The target was the immunity protein Imm1 from Streptomycetaceae: MGYWGYFAVAESASPLGGLACTRAIPGLTLNRRLSGDWQVWEHPAEPDIEADDLALALAEETGKPALVGFVMDSDCVVIEAADSTNGAWTACLSPKAMAGYLAEDGQQLEDWMLAPEQAAEHAVNWARLTGRQVAMAPLVEVFQKEADPFAEDLFFTLLGSLSLV

The starting nanobody, numbered sequentially like the target, was: EVQLVESGGGVVQPGGSLRLSCAASGFSIRTAILYWYRQAAGIERELIASINTVGVTSYVDSVKGRFTISRDNSENTMYLQMNSLRAEDTGLYYCTALRLGFFNREDLVVEYWGQGTLVTVSS

Folding the sequences together gives this model.
Amino acid sequence: MGYWGYFAVAESASPLGGLACTRAIPGLTLNRRLSGDWQVWEHPAEPDIEADDLALALAEETGKPALVGFVMDSDCVVIEAADSTNGAWTACLSPKAMAGYLAEDGQQLEDWMLAPEQAAEHAVNWARLTGRQVAMAPLVEVFQKEADPFAEDLFFTLLGSLSLV
Amino acid sequence: EVQLVESGGGVVQPGGSLRLSCAASGFSIRTAILYWYRQAAGIERELIASINTVGVTSYVDSVKGRFTISRDNSENTMYLQMNSLRAEDTGLYYCTALRLGFFNREDLVVEYWGQGTLVTVSS
Repeated sequence: MGYWGYFAVAESASPLGGLACTRAIPGLTLNRRLSGDWQVWEHPAEPDIEADDLALALAEETGKPALVGFVMDSDCVVIEAADSTNGAWTACLSPKAMAGYLAEDGQQLEDWMLAPEQAAEHAVNWARLTGRQVAMAPLVEVFQKEADPFAEDLFFTLLGSLSLV
Repeated sequence: EVQLVESGGGVVQPGGSLRLSCAASGFSIRTAILYWYRQAAGIERELIASINTVGVTSYVDSVKGRFTISRDNSENTMYLQMNSLRAEDTGLYYCTALRLGFFNREDLVVEYWGQGTLVTVSS
């Protein structure tokens, strides 16, 4: 049985779990601190309604870009990212695995999420707003890759390609 | 509490126009696929228009060129612009939202329905 949970990534001088948009979320805990005021917080259980559009809420409250990865059974990740200027976008990691989940409900991946190249374009712009210049090709590769064996590891690879780790 | 509330229905003459609104609360429509259905008396509910999360629209043939679905994510509201209305467009109009659920084991997608708004096209 794989991991079901999410990681919230944002920059704030205050703990992310104490913000207005997060303080009511039970079980949200610090996973790790990154350089500067960047933080990764973890909800190691299935999310509920309070995580709806959380990346956008984090970006609006902090005034800085934010990103949330929702891990499904360690097979794939739903990526929601936002900034206060350009709004939010949705992509995934392990797109074949995600398409498999959606197909069981008669759904097509392209109706829900950006394709890998489009996601990489958004990610480059997202990283630029954090003050980081990142390469397009590694991001396309991360958005195309299938998890082996764990999608949460691929999520942290994405953070590396964004120069956050 | 999740709600979808339709408004904008009414009585209109053939050839007229109406604009329906569907206001969502309790969730963000940004990540939802949105639909309009209609139901005439004695007939099964009919899907007439959809708009996905990236703005791609689809219509049933009977409304193509006359109806336009749109979304305003910042107002958490979707719309159906109905032009060149005909008697056969009379019915109860429902909005629905299909979103990814809470990424749990049970339900990948969750469906919400409004209560409907009545459109009557009569001469």

All structures and effects on binding described here were computed predictions, not measurements.

## Round 1: S28T

After S28T in CDR1, the predicted interface was about as stable as before. Serine made a backbone hydrogen bond to target D52, and both hydrogen-bonded to and rested against target D53. Threonine, which keeps the hydroxyl and adds a methyl group, reproduced all of this. The starting design remained the template, the sequence on which the next mutation was made.

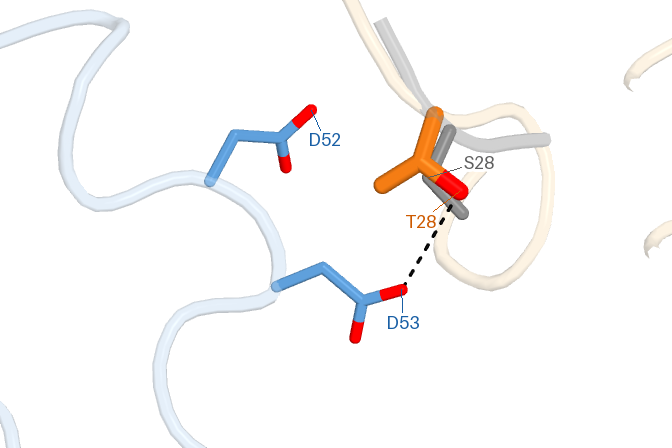
S28T is shown beside target D52 and D53, with the old side chain in gray, the new one in orange and target residues in blue. These views use one predicted model apiece and draw its polar contacts as dashes; the description keeps to bonds found in a majority of the models.

## Round 2: I33S

The CDR1 mutant I33S showed diminished binding in the prediction. Isoleucine lay against W112, in a helical part of the target, whereas serine hardly reached it. A small polar side chain probably left too much of the indole ring uncovered, and the template kept I33.

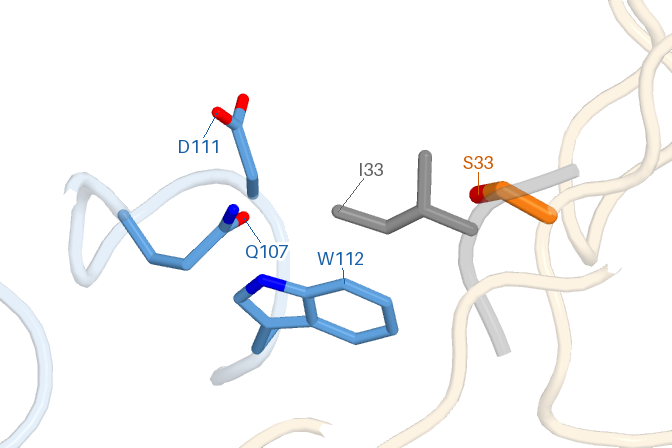
I33S is shown with target Q107, D111 and W112.

## Round 3: F102P

For F102P in CDR3, binding was expected to hold. Phenylalanine leaned on target P47, D48 and I49, which proline only grazed. Giving up those contacts at no clear cost suggested that the ring contributed little there. The template was unchanged.

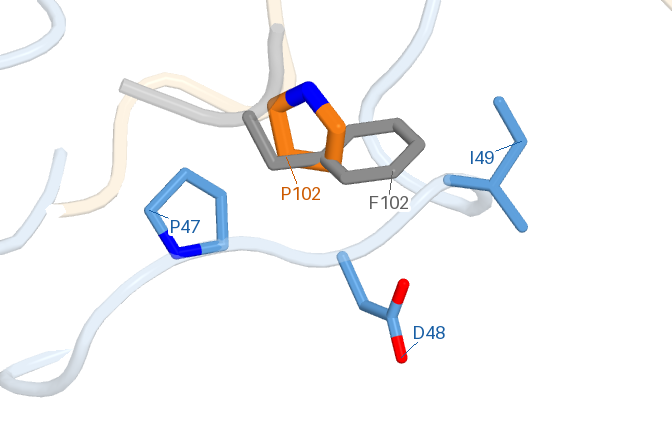
F102P is shown with target P47, D48 and I49.

## Round 4: F102L

Introducing F102L at the same position raised the predicted affinity. Leucine left target P47, D48 and I49 and settled against F70, on a target strand. The gain came even though binder R99 lost its salt bridge to target D52. The nonpolar surface at F70 plausibly suited a hydrophobic side chain better than the partly acidic stretch did. This mutant became the template.

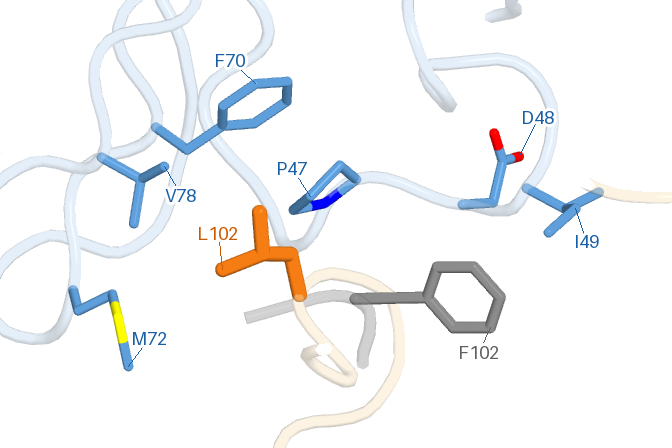
F102L is shown with target P47, D48, I49, F70, M72 and V78.

## Round 5: L108V

With L108V in CDR3, the modelled interface was less stable. Leucine spanned target M72, Y101 and L102. The shorter valine kept the two helical residues and gained a backbone hydrogen bond to target D105, but no longer reached M72. Binder L102 also slipped from target F70 back toward P47 and D48. Leucine's extra length seemed to help seat the loop, and it was retained.

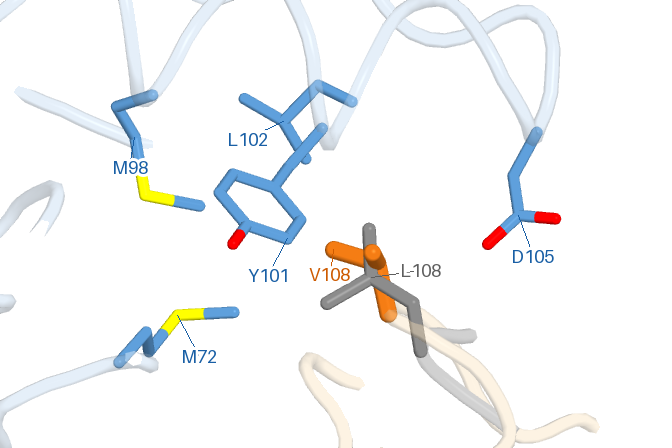
L108V is shown with target M72, M98, Y101, L102 and D105.

## Round 6: L100V

In the CDR3 mutant L100V, computed binding was diminished. Both residues lay against target W112, so the direct contact did not explain the drop. Nearby, binder L102 lost target F70 while binder F103 took it up, and the R99 salt bridge returned. Valine branches close to the backbone and may have shifted the loop unfavorably. The template kept L100.

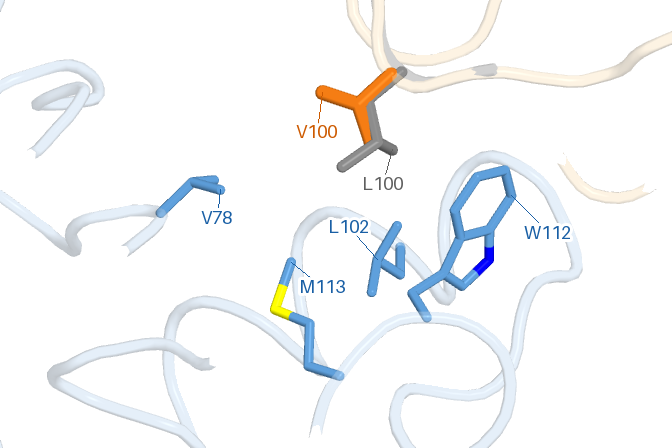
L100V is shown with target V78, L102, W112 and M113.

## Round 7: R99F

For R99F in CDR3, the model expected binding to stay level. In this template, arginine only brushed target I49 and W112, and phenylalanine likewise only brushed W112. With neither side chain well engaged, exchanging a charge for an aromatic ring apparently mattered little. The mutation was not carried forward.

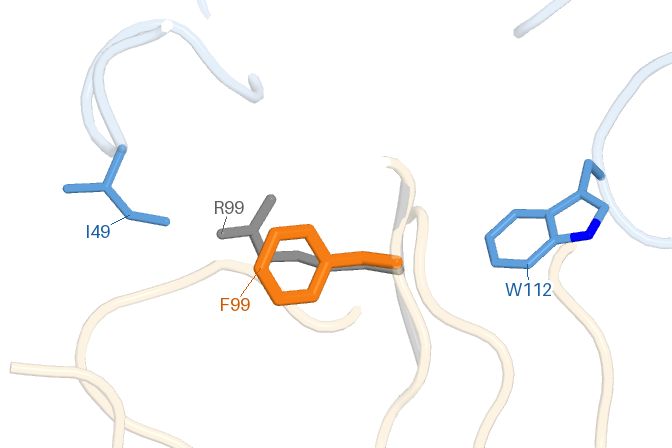
R99F is shown with target I49 and W112.

## Round 8: R30L

Putting R30L into CDR1 left the predicted affinity about the same. Arginine formed salt bridges with target D53 and E80, hydrogen-bonded to T90 and touched A88, while leucine merely skimmed N86 and A88. Elsewhere, binder R99 picked up target D53, and binder V54 met target L114. These contacts may have compensated, and exposed salt bridges often yield little because their charges must shed water to pair. R30 stayed in the template.

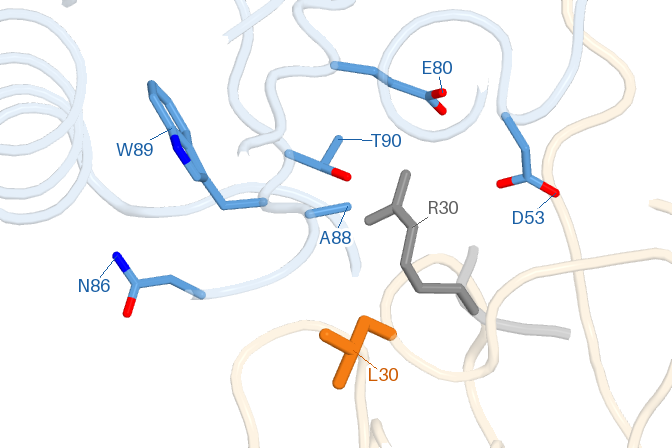
R30L is shown with target D53, E80, N86, A88 and T90.

## Round 9: R30A, R99N and L102I

After R30A in CDR1 together with R99N and L102I in CDR3, the interface was predicted to be less stable. Alanine kept none of the contacts of R30, and binder S28 lost its hydrogen bonds to target D52 and D53. N99 remained marginal, while I102 extended from target F70 to M72 and V78. Removing both arginines may have left the acidic patch without a partner, but no single mutation could be blamed. None was kept.

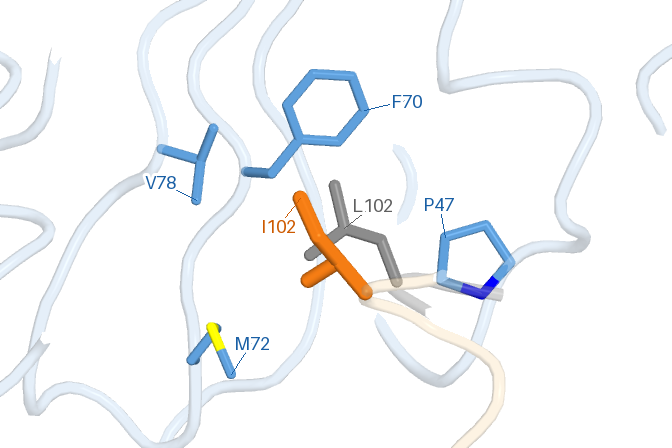
L102I is shown with target P47, F70, M72 and V78.

## Round 10: G101D

The CDR3 mutant G101D had enhanced binding in the model. Neither glycine nor aspartate made a lasting contact with the target, but their neighbors gained some: binder L100 reached target L102, and binder F103 reached target F70. Glycine is unusually flexible, so replacing it may have steadied the loop in a shape that presented these hydrophobic side chains better. G101D joined F102L in the template.

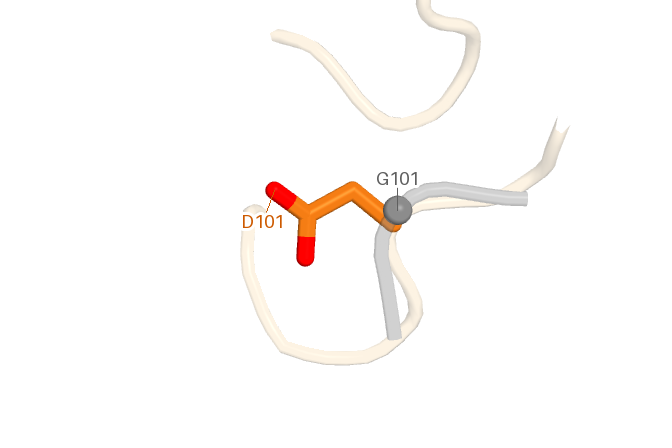
G101D is shown with no target residue near enough to be drawn.

## Round 11: F27W

For F27W in CDR1, the prediction was that binding would hold. Phenylalanine scarcely met target D52, and the larger tryptophan reached target I49. That added contact brought no evident benefit, so the template kept F27.

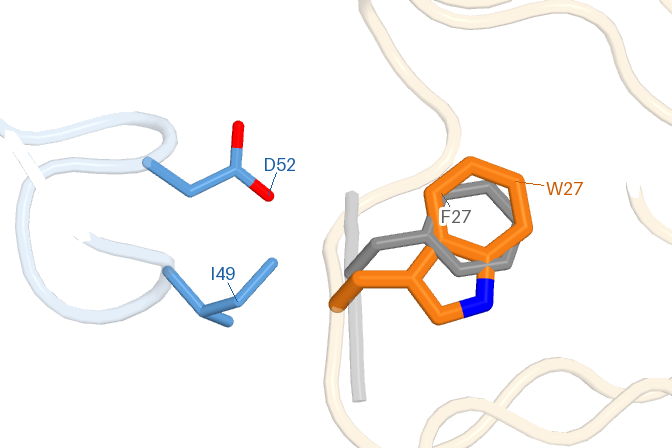
F27W is shown with target I49 and D52.

## Round 12: L98K

Introducing L98K into CDR3 maintained the computed affinity. Lysine lay against target W112 as leucine had, probably because its methylene chain could stand in for a hydrophobic side chain. The template was left as it was.

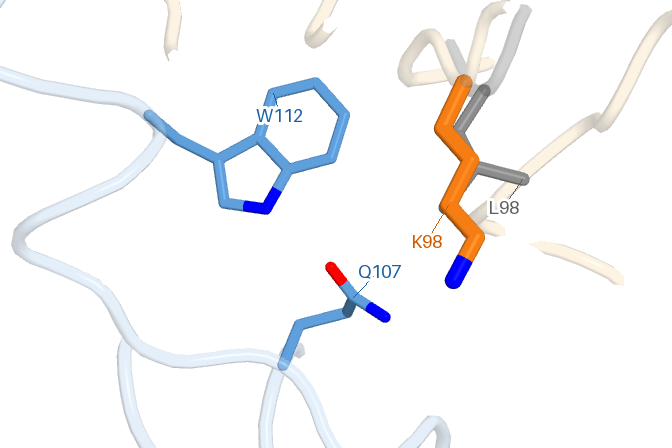
L98K is shown with target Q107 and W112.

## Round 13: D107E

The modelled interface after D107E in CDR3 was about as stable as the template's. Neither residue held a steady contact with the target, so lengthening the side chain while keeping its charge presumably had little to affect. D107 was retained.

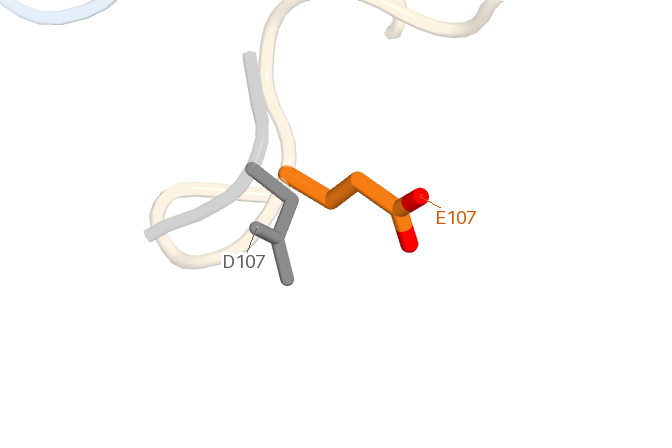
D107E is shown without target residues, as none lay close enough.

## Round 14: T53A, V54L and F103L

In the mutant combining T53A and V54L in CDR2 with F103L in CDR3, predicted binding was enhanced. A53 gave up threonine's side-chain hydrogen bonds to the backbone of target D111 and W112, but kept the main-chain bond to D111 and still touched W112. Where V54 had only grazed target E110 and L114, the longer leucine lay along W112, M113 and L114.

L103 kept target W4 and G5 while releasing E46, P47 and F70, and binder L108 renewed its contact with target M72. The wider hydrophobic coverage at position 54 was a plausible source of the gain, although no variant isolated it. All three mutations entered the template.

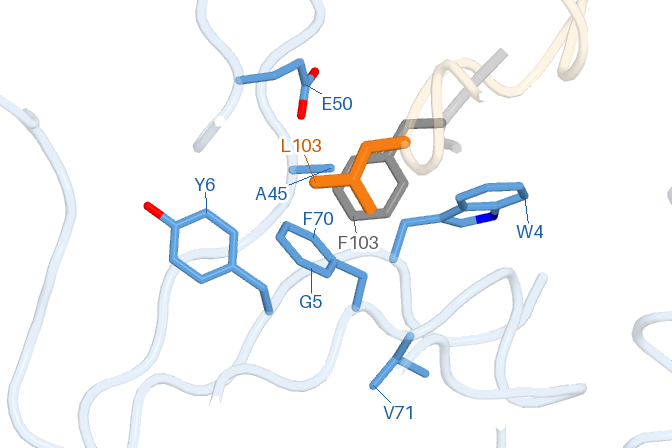
F103L is shown with target W4, G5, Y6, A45 and F70.

## Round 15: R30E, N104M and R105G

For R30E in CDR1 with N104M and R105G in CDR3, the model expected binding to fall. Glutamate lost the salt bridges to target D53 and E80, instead touching G87 and A88 and hydrogen-bonding to the A88 backbone. Binder S28 also lost its hold on target D52. M104 made firmer contact with target W4 than asparagine had, while G105 gave up arginine's contact with that ring. A negative charge near the acidic patch may have been unfavorable, as may a flexible glycine in CDR3, but the effects could not be separated. The template stood.

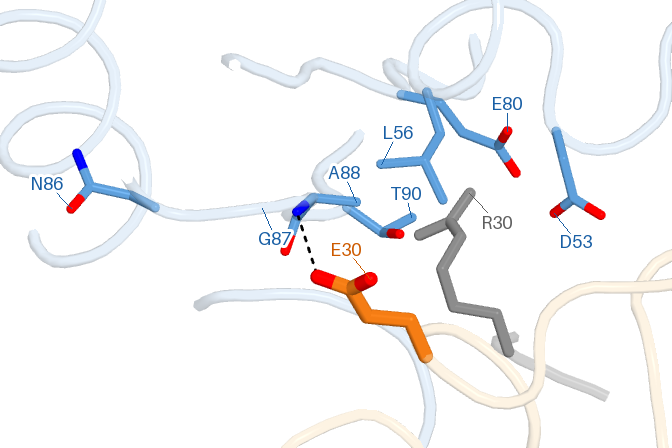
R30E is shown with target D53, E80, G87, A88 and T90.

## What the predictions favored

The best design carried T53A, V54L, G101D, F102L and F103L. It ranked far above the start in predicted binding, and its interface was modelled with confidence.

Its sequence was: EVQLVESGGGVVQPGGSLRLSCAASGFSIRTAILYWYRQAAGIERELIASINALGVTSYVDSVKGRFTISRDNSENTMYLQMNSLRAEDTGLYYCTALRLDLLNREDLVVEYWGQGTLVTVSS

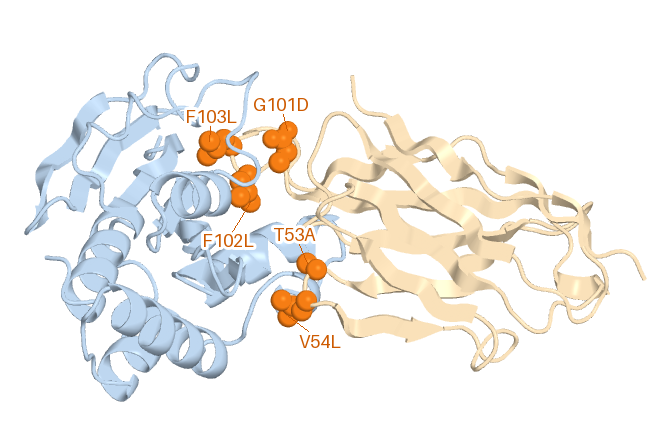
The final complex is shown with the target in pale blue, the binder in pale orange and the side chains that differ from the start as orange spheres.

Above all, the predictions favored aliphatic side chains long enough to cover the target's nonpolar surfaces. Binder I33, A53, L54, L98 and L100 surrounded target W112, with lysine an acceptable substitute at 98. Leucine at binder 102 reached target F70 and V78 and did better than phenylalanine or proline. Binder L108 bridged target M72 and the helix bearing Y101, while binder L103 and R105 covered target W4. At binder 101, aspartate was preferred to glycine despite making no steady contact.

Polar residues completed the interface, with binder N52 bonding to target D111, and binder S28, R30 and R99 facing the acidic patch of target D52, D53 and E80. Threonine also served at 28, and either arginine could be replaced alone by the hydrophobic residue tried. The predictions disfavored the combinations that removed both arginines or reversed the charge at 30. Most clearly, they argued against shortening the hydrophobic side chains, to serine at 33 or to valine at 100 or 108.